# Reshaping a minibinder for a small terminase subunit

Our target is the small terminase subunit from Gammaproteobacteria.

Target sequence: MQGLRPGKKTLVERTAHEQILHRLRLAQARLKGIQSKAAKAVAKKELLPEFEGWIEGTLDSDNGRPDEVITTLMVWAVDCGDLPLALRIGEYVVRHNLSLPDNFGRDAADGTHGRNL

Starting minibinder: ESENEQLYKIAEALFEKIIERLEEEGGENPEKLEKVKKYLEELKKGKVSPEVFFKEALYIFPD

A model of the two together, with the target as the first chain:
């Protein structure tokens, strides 16, 4: 009998990441419809619990896979004022040298200047 | 190197957002705001690594 090999990805693992990314996209679409920055922060605070399992699982596994979801949630934690959470995620992101999403900071009307900075 | 530059970009971008958040609070914690700005400058000068930077930053927000 042969056991499962380490490092081999399963379809279930890829599907879980794709599912949480889809949930992130839906949440981002809802946020785009909110114009007030204060109201967006409240909405992000209400949305963060939906991602709690992903956050804790990601930090506990410490595997450093590329992950737009975790880096976006880092920013949402700042916007909600949960700075200890933002710094926990930030340490993970830096420890694994994760790429930031291309739209990092885009919601702050930084579209044209983001290319030059 | 290129990897080191990316790590600094991550730390800088996050702390710039933290500064924006603190400034929006209207100076509620001016001491914290000054500490955050000082730490960001040290990071930009390369005097502290991004990883150490995040660990020390947690002391700015103890509760």
């Amino acid at each position: 009998m042969q056991g499962l090999r380490p490092g081999k990805k399963t379809l279930v693992e890829r599907t879980a990441h794709e599912q949480i990314l889809h949930r992130l996209r839906l949440a981002q679409a809802r946020l785009k419809g909110i114009q007030s920055k204060a109201a967006k922060a409240v909405a992000k605070k209400e949305l963060l619990p939906e991602f709690e399992g992903w956050i804790e699982g990601t930090l506990d596994s410490d595997n450093g896979r590329p992950d737009e979801v975790i880096t976006t949630l880092m920013v949402w934690a700042v916007d909600c004022g949960d700075l200890p959470l933002a710094l926990r995620i930030g340490e993970y992101v830096v420890r694994h040298n994760l790429s930031l999403p291309d739209n990092f900071g885009r919601d702050a009307a930084d579209g044209t200047h983001g290319r030059n900075l | 190197e290129s990897e080191n530059e990316q790590l600094y970009k991550i730390a800088e971008a996050l702390f710039e957002k933290i500064i924006e958040r603190l400034e929006e609070e209207g100076g509620e914690n001016p001491e914290k705001l000054e500490k955050v700005k000082k730490y960001l400058e040290e990071l930009k000068k390369g005097k502290v690594s991004p990883e150490v930077f995040f660990k020390e930053a947690l002391y700015i927000f103890p509760d």

Every structure and outcome here is predicted, and none comes from a binding measurement.

## 1. F54L

We begin on the binder's third helix, where F54 lies against the target's L87, G90, E91 and V94. Replacing it with leucine is expected to enhance affinity, so this variant becomes the working design.

L54 keeps G90, E91 and V94 but gives up L87, and the binder's L14 loses the target's V78. Why would less contact help? Perhaps the shallow surface over G90 accommodates leucine more comfortably than a rigid ring.

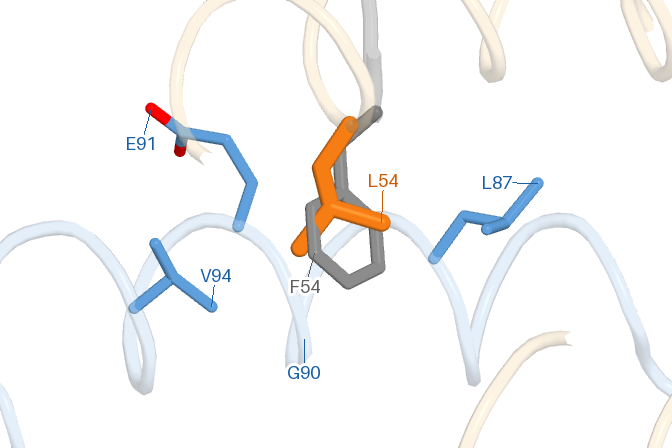
F54L beside target L87, G90, E91 and V94, with the old side chain gray, the new one orange and target residues blue. Dashes in these pictures mark polar contacts in a single prediction; the description keeps to bonds found in a majority of the models.

## 2. L54Y

Now take that leucine, resting on the target's G90, E91 and V94, and try L54Y. This is expected to reduce affinity sharply, and we keep leucine.

Tyrosine regains the target's L87, and binder L14 regains target V78, although binder I18 loses L87. Both aromatic residues trail leucine, which suggests that fit matters more here than reach.

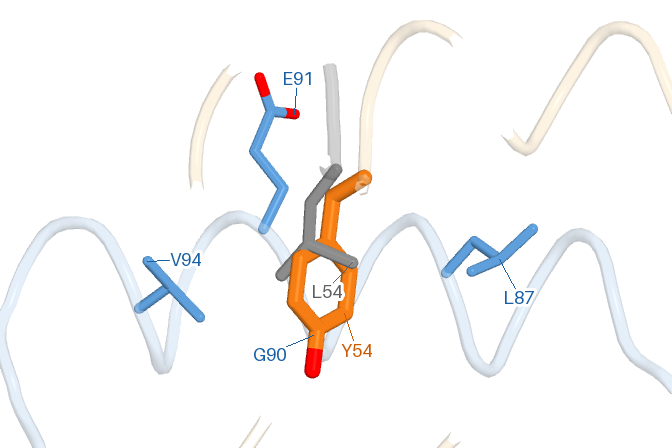
L54Y with target L87, G90, E91 and V94.

## 3. E51R, L58A, F61Q

Next come E51R and L58A in helix 3, with F61Q in the loop beyond. E51 touches the target's R95, L58 meets L87 and R88, and F61 covers L83, P84 and L87. Together, the replacements are expected to reduce affinity severely, and we set them aside.

The binder cannot be placed reliably, so we have no new contacts to read. Stripping hydrophobic cover from target L87 could be responsible, as could putting arginine near R95.

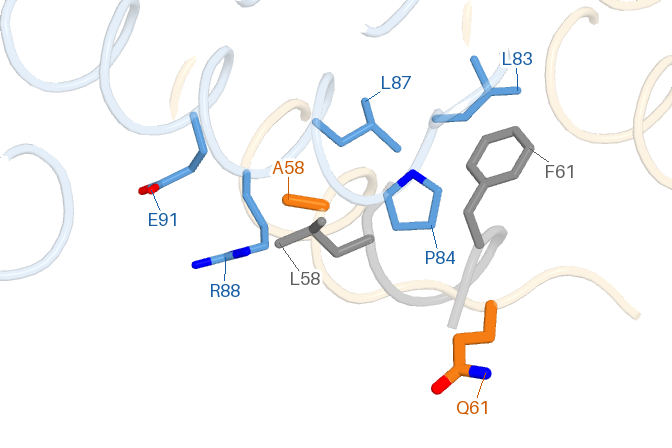
F61Q and L58A near target L83, P84, L87, R88 and E91, with the variant overlaid on the earlier design's pose.

## 4. E3D, Q6S, E24K

Turn to helix 1 for E3D, Q6S and E24K. E3 and Q6 graze the target's N97, while E24 forms a salt bridge with its K37. The combination is expected to reduce affinity and is not kept.

D3 has no lasting contact, S6 hydrogen-bonds to target N97, and K24 brings a positive charge near target K37. Repulsion is a plausible cause, though we cannot separate the replacements.

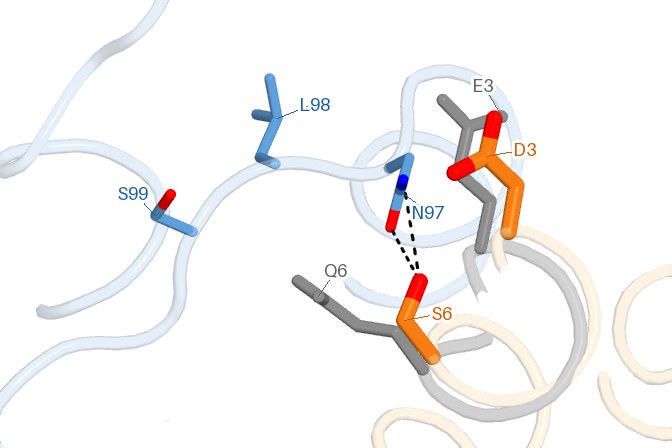
Q6S and E3D near target N97, L98 and S99.

## 5. E3S, F15L, E51I

This variant combines E3S and F15L in helix 1 with E51I in helix 3. The original residues brush the target's N97, lean on L87 and contact R95, respectively. Predicted affinity stays about level, and the working design stands.

S3 lets go of the target, L15 only skims L87, and I51 still meets R95. These positions seem tolerant, unless gains and losses are cancelling.

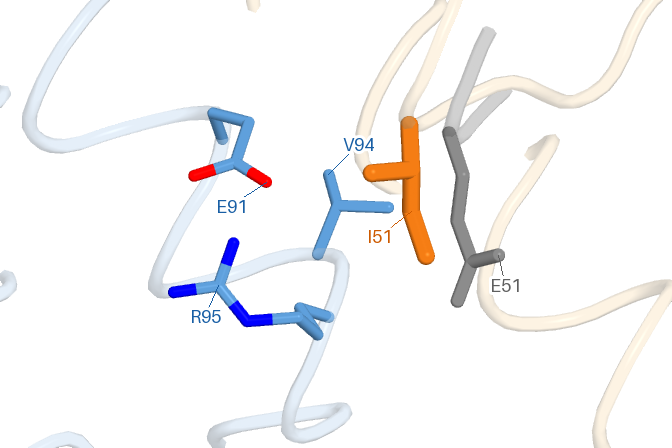
E51I with target E91, V94 and R95.

## 6. F61M

Here we try F61M alone, changing the loop residue that covers the target's L83, P84 and L87. We expect it to reduce affinity greatly, so phenylalanine stays.

Methionine holds L83 and L87 but loses P84. Elsewhere, binder R21 trades contact with target G81 for a hydrogen bond to the D79 backbone, and binder E51 approaches the like-charged target E91. A flat ring probably supports this patch better than a flexible chain does.

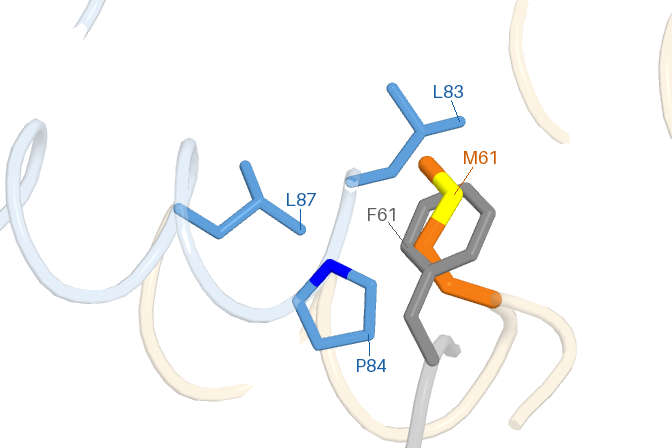
F61M with target L83, P84 and L87.

## 7. E24A

What about E24A, at the helix 1 glutamate that pairs with the target's K37? Affinity is expected to remain much the same, and we retain E24.

Alanine makes no persistent contact, while binder R21 gains a hydrogen bond to the backbone of target D79. The salt bridge looks dispensable, perhaps because water competes for both charges or because the new bond compensates.

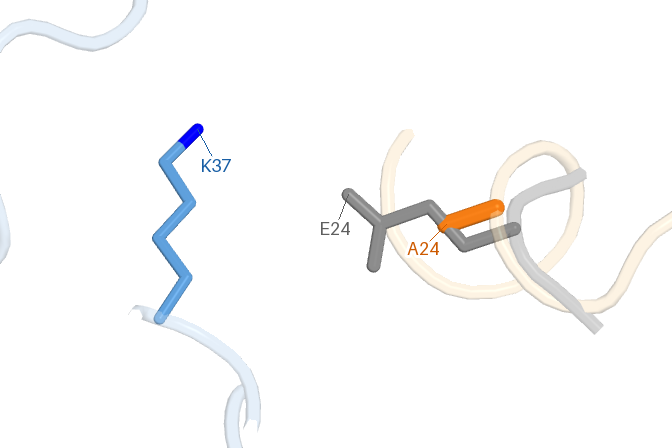
E24A with target K37.

## 8. Q6R, R21H, D63E

Now we make Q6R and R21H in helix 1, plus D63E at the binder's tail. Q6 lightly touches the target's N97, R21 rests against G81, and D63 grazes P84. This set is expected to enhance affinity substantially, and all of it enters the working design.

R6 hydrogen-bonds to target N97. H21 keeps G81 and hydrogen-bonds to the V78 backbone, while E63 brushes L83 and P84. Meanwhile, binder I18 loses target L87, and binder L22 and F61 lose L83. Polar anchors toward both ends of helix 1 may outweigh those losses, but the credit belongs to the set.

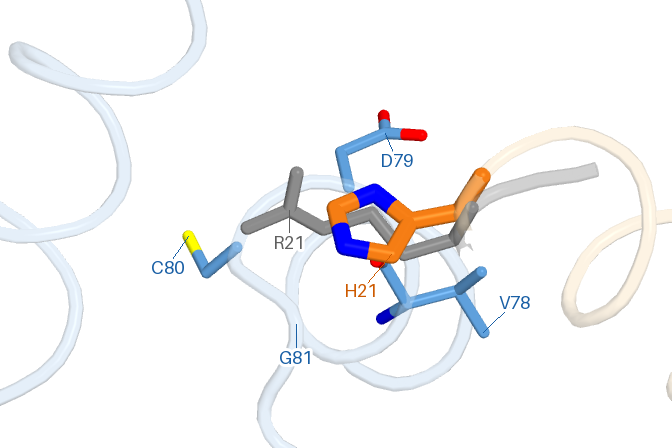
R21H with target V78, D79, C80 and G81.

## 9. K47Q

K47Q alters a binder loop residue with no regular target partner. Essentially no change in affinity is predicted, and we stay with lysine.

Glutamine also remains clear of the target. Presumably either polar side chain is comfortable in solvent here.

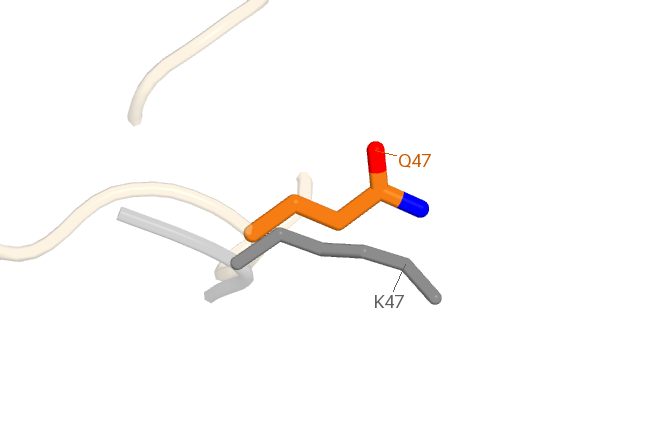
K47Q, with no target residue near enough to draw.

## 10. Y8L

Y8L changes a helix 1 residue that likewise makes no sustained target contact. The replacement is expected to reduce affinity by a wide margin, so we leave it behind.

Leucine does not engage the target either, and the interface contacts offer no explanation. Tyrosine might support the binder's own fold, but that is conjecture.

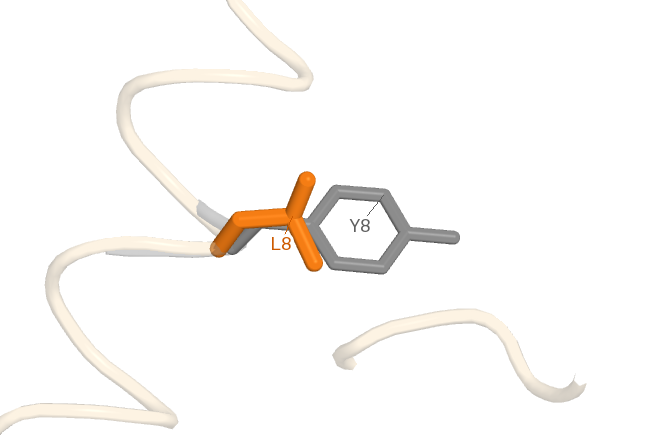
Y8L, with no target residue within drawing range.

## 11. K32Q

On helix 2, we try K32Q, where lysine just reaches the target's L83. Here the replacement is expected to reduce affinity, and K32 remains.

Glutamine loses that touch, although binder I18, L22 and L58 gain target L87, L83 and P84, respectively. The contacts leave the decline unexplained; lysine's length or charge may matter.

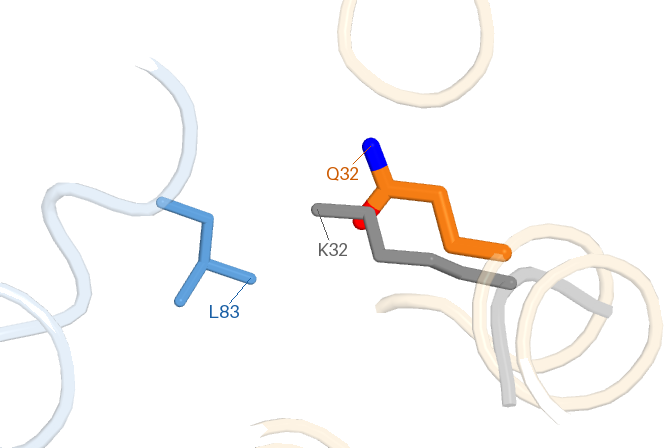
K32Q with target L83.

## 12. E24Y, L58F, P62F

Consider an aromatic set: E24Y, L58F and P62F. E24 contacts and pairs with the target's K37, L58 lies against L87 and R88, and P62, in the terminal loop, skims P84. The variant is expected to reduce affinity heavily, and we discard it.

Y24 disengages, F58 keeps the leucine's partners, and F62 spreads over target L83, P84 and L87. Far away, binder R6 loses its hydrogen bond to target N97. Added bulk may shift the whole binder, though no single replacement can be blamed.

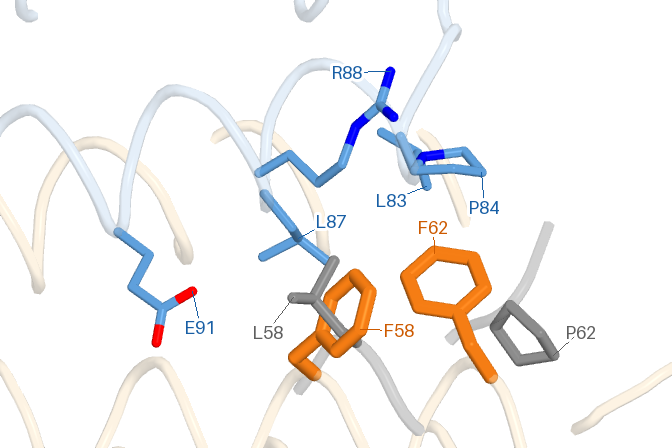
L58F and P62F with target L83, P84, L87, R88 and E91.

## 13. I10Y, I18V, E51S

Next are I10Y and I18V in helix 1, with E51S in helix 3. I10 meets the target's V94 and L100, I18 meets V78 and L83, and E51 touches R95 near the like-charged E91. We expect these replacements to reduce affinity markedly, so none carries forward.

Y10 exchanges target V94 for F104, V18 loses V78, and S51 only brushes E91, V94 and R95. Binder L14 also loses target M74. Binder E3 gains a hydrogen bond to N97, and H21 and L22 reach L83, but these gains apparently cannot offset the disturbed hydrophobic center.

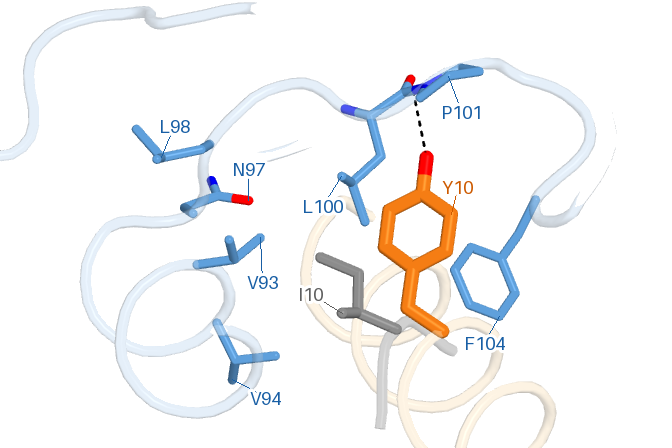
I10Y with target V93, V94, N97, L98, L100, P101 and F104.

## 14. E63A

Back at the tail, E63A replaces a glutamate in light contact with the target's L83 and P84. It is expected to reduce affinity, and glutamate is retained.

Alanine grazes only P84, while binder F61 gains target L83, P84 and L87. The glutamate's reach or charge may help position the tail, but such faint contacts don't settle the reason.

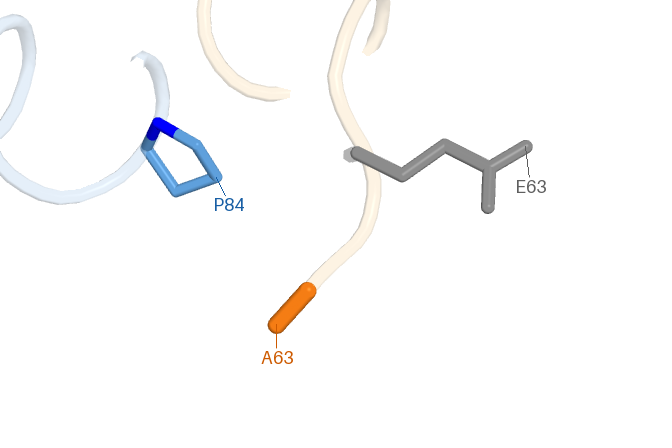
E63A near target P84, with the old binder overlaid on the new pose.

## 15. E20D

E20D shortens a helix 1 side chain that just brushes the target's K37. Expected affinity hardly moves, and the working design stays as it is.

Aspartate keeps the charge but has no consistent contact. That glancing encounter with K37 probably contributes little.

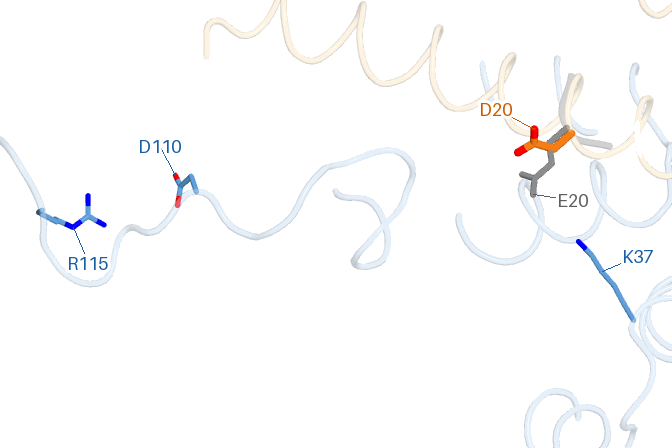
E20D with target K37, D110 and R115.

## 16. R6S

With R6S, we change the helix 1 arginine that hydrogen-bonds to the target's N97. This is expected to reduce affinity strongly, so arginine stays.

Serine also hydrogen-bonds to N97, and binder F61 gains target L83 and L87. The mere presence of that bond therefore cannot explain arginine's advantage. Its length, charge or bonding geometry may be what counts.

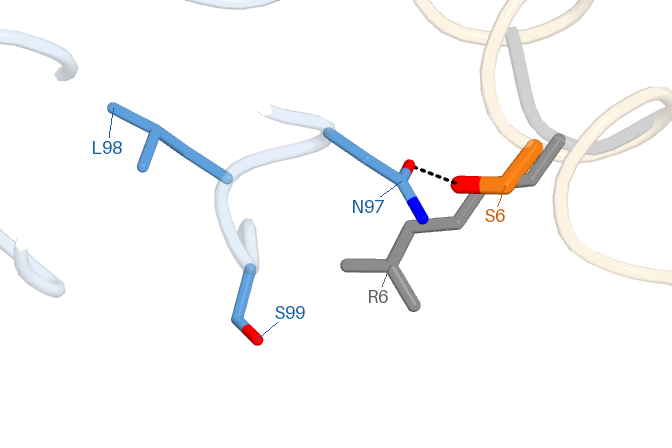
R6S with target N97, L98 and S99.

## What this target wants from a binder

The best design is variant 8, carrying F54L, Q6R, R21H and D63E. It is expected to enhance affinity greatly over the start, and its interface is modelled with confidence.

Final sequence: ESENERLYKIAEALFEKIIEHLEEEGGENPEKLEKVKKYLEELKKGKVSPEVFLKEALYIFPE

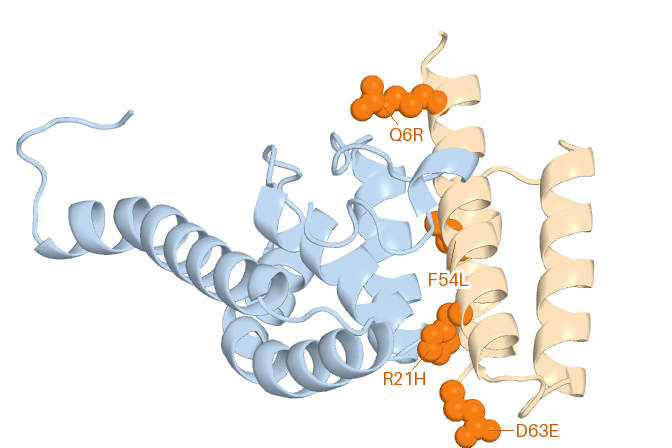
The final complex, with the target pale blue, the binder pale orange and side chains that differ from the start as orange spheres.

The predictions favor a hydrophobic face built from helices 1 and 3. On helix 1, L7, I10, L14 and I18 cover the target's V94, L100, M74, F104, V78 and L83. On helix 3, L54 sits over target G90 and V94, while A57 and L58 meet L87. Leucine is preferred to phenylalanine or tyrosine at binder position 54. The isoleucines at 10 and 18 and leucine at 58 seem worth keeping, though they were changed only in combinations.

Around that face, the predictions favor arginine at binder position 6, facing target N97, and glutamate over alanine at 63. Histidine at 21 hydrogen-bonds to the target's V78 backbone, although its contribution is never isolated. Binder positions 20, 24 and 47 tolerate the single replacements tried.

Finally, the predictions argue against replacing the binder's Y8, K32 or F61 casually, even though none is a firm contact in the final model. With less certainty, they discourage positive charge opposite target K37 and extra aromatic bulk near L87. Additional contacts alone are no guarantee of better predicted affinity.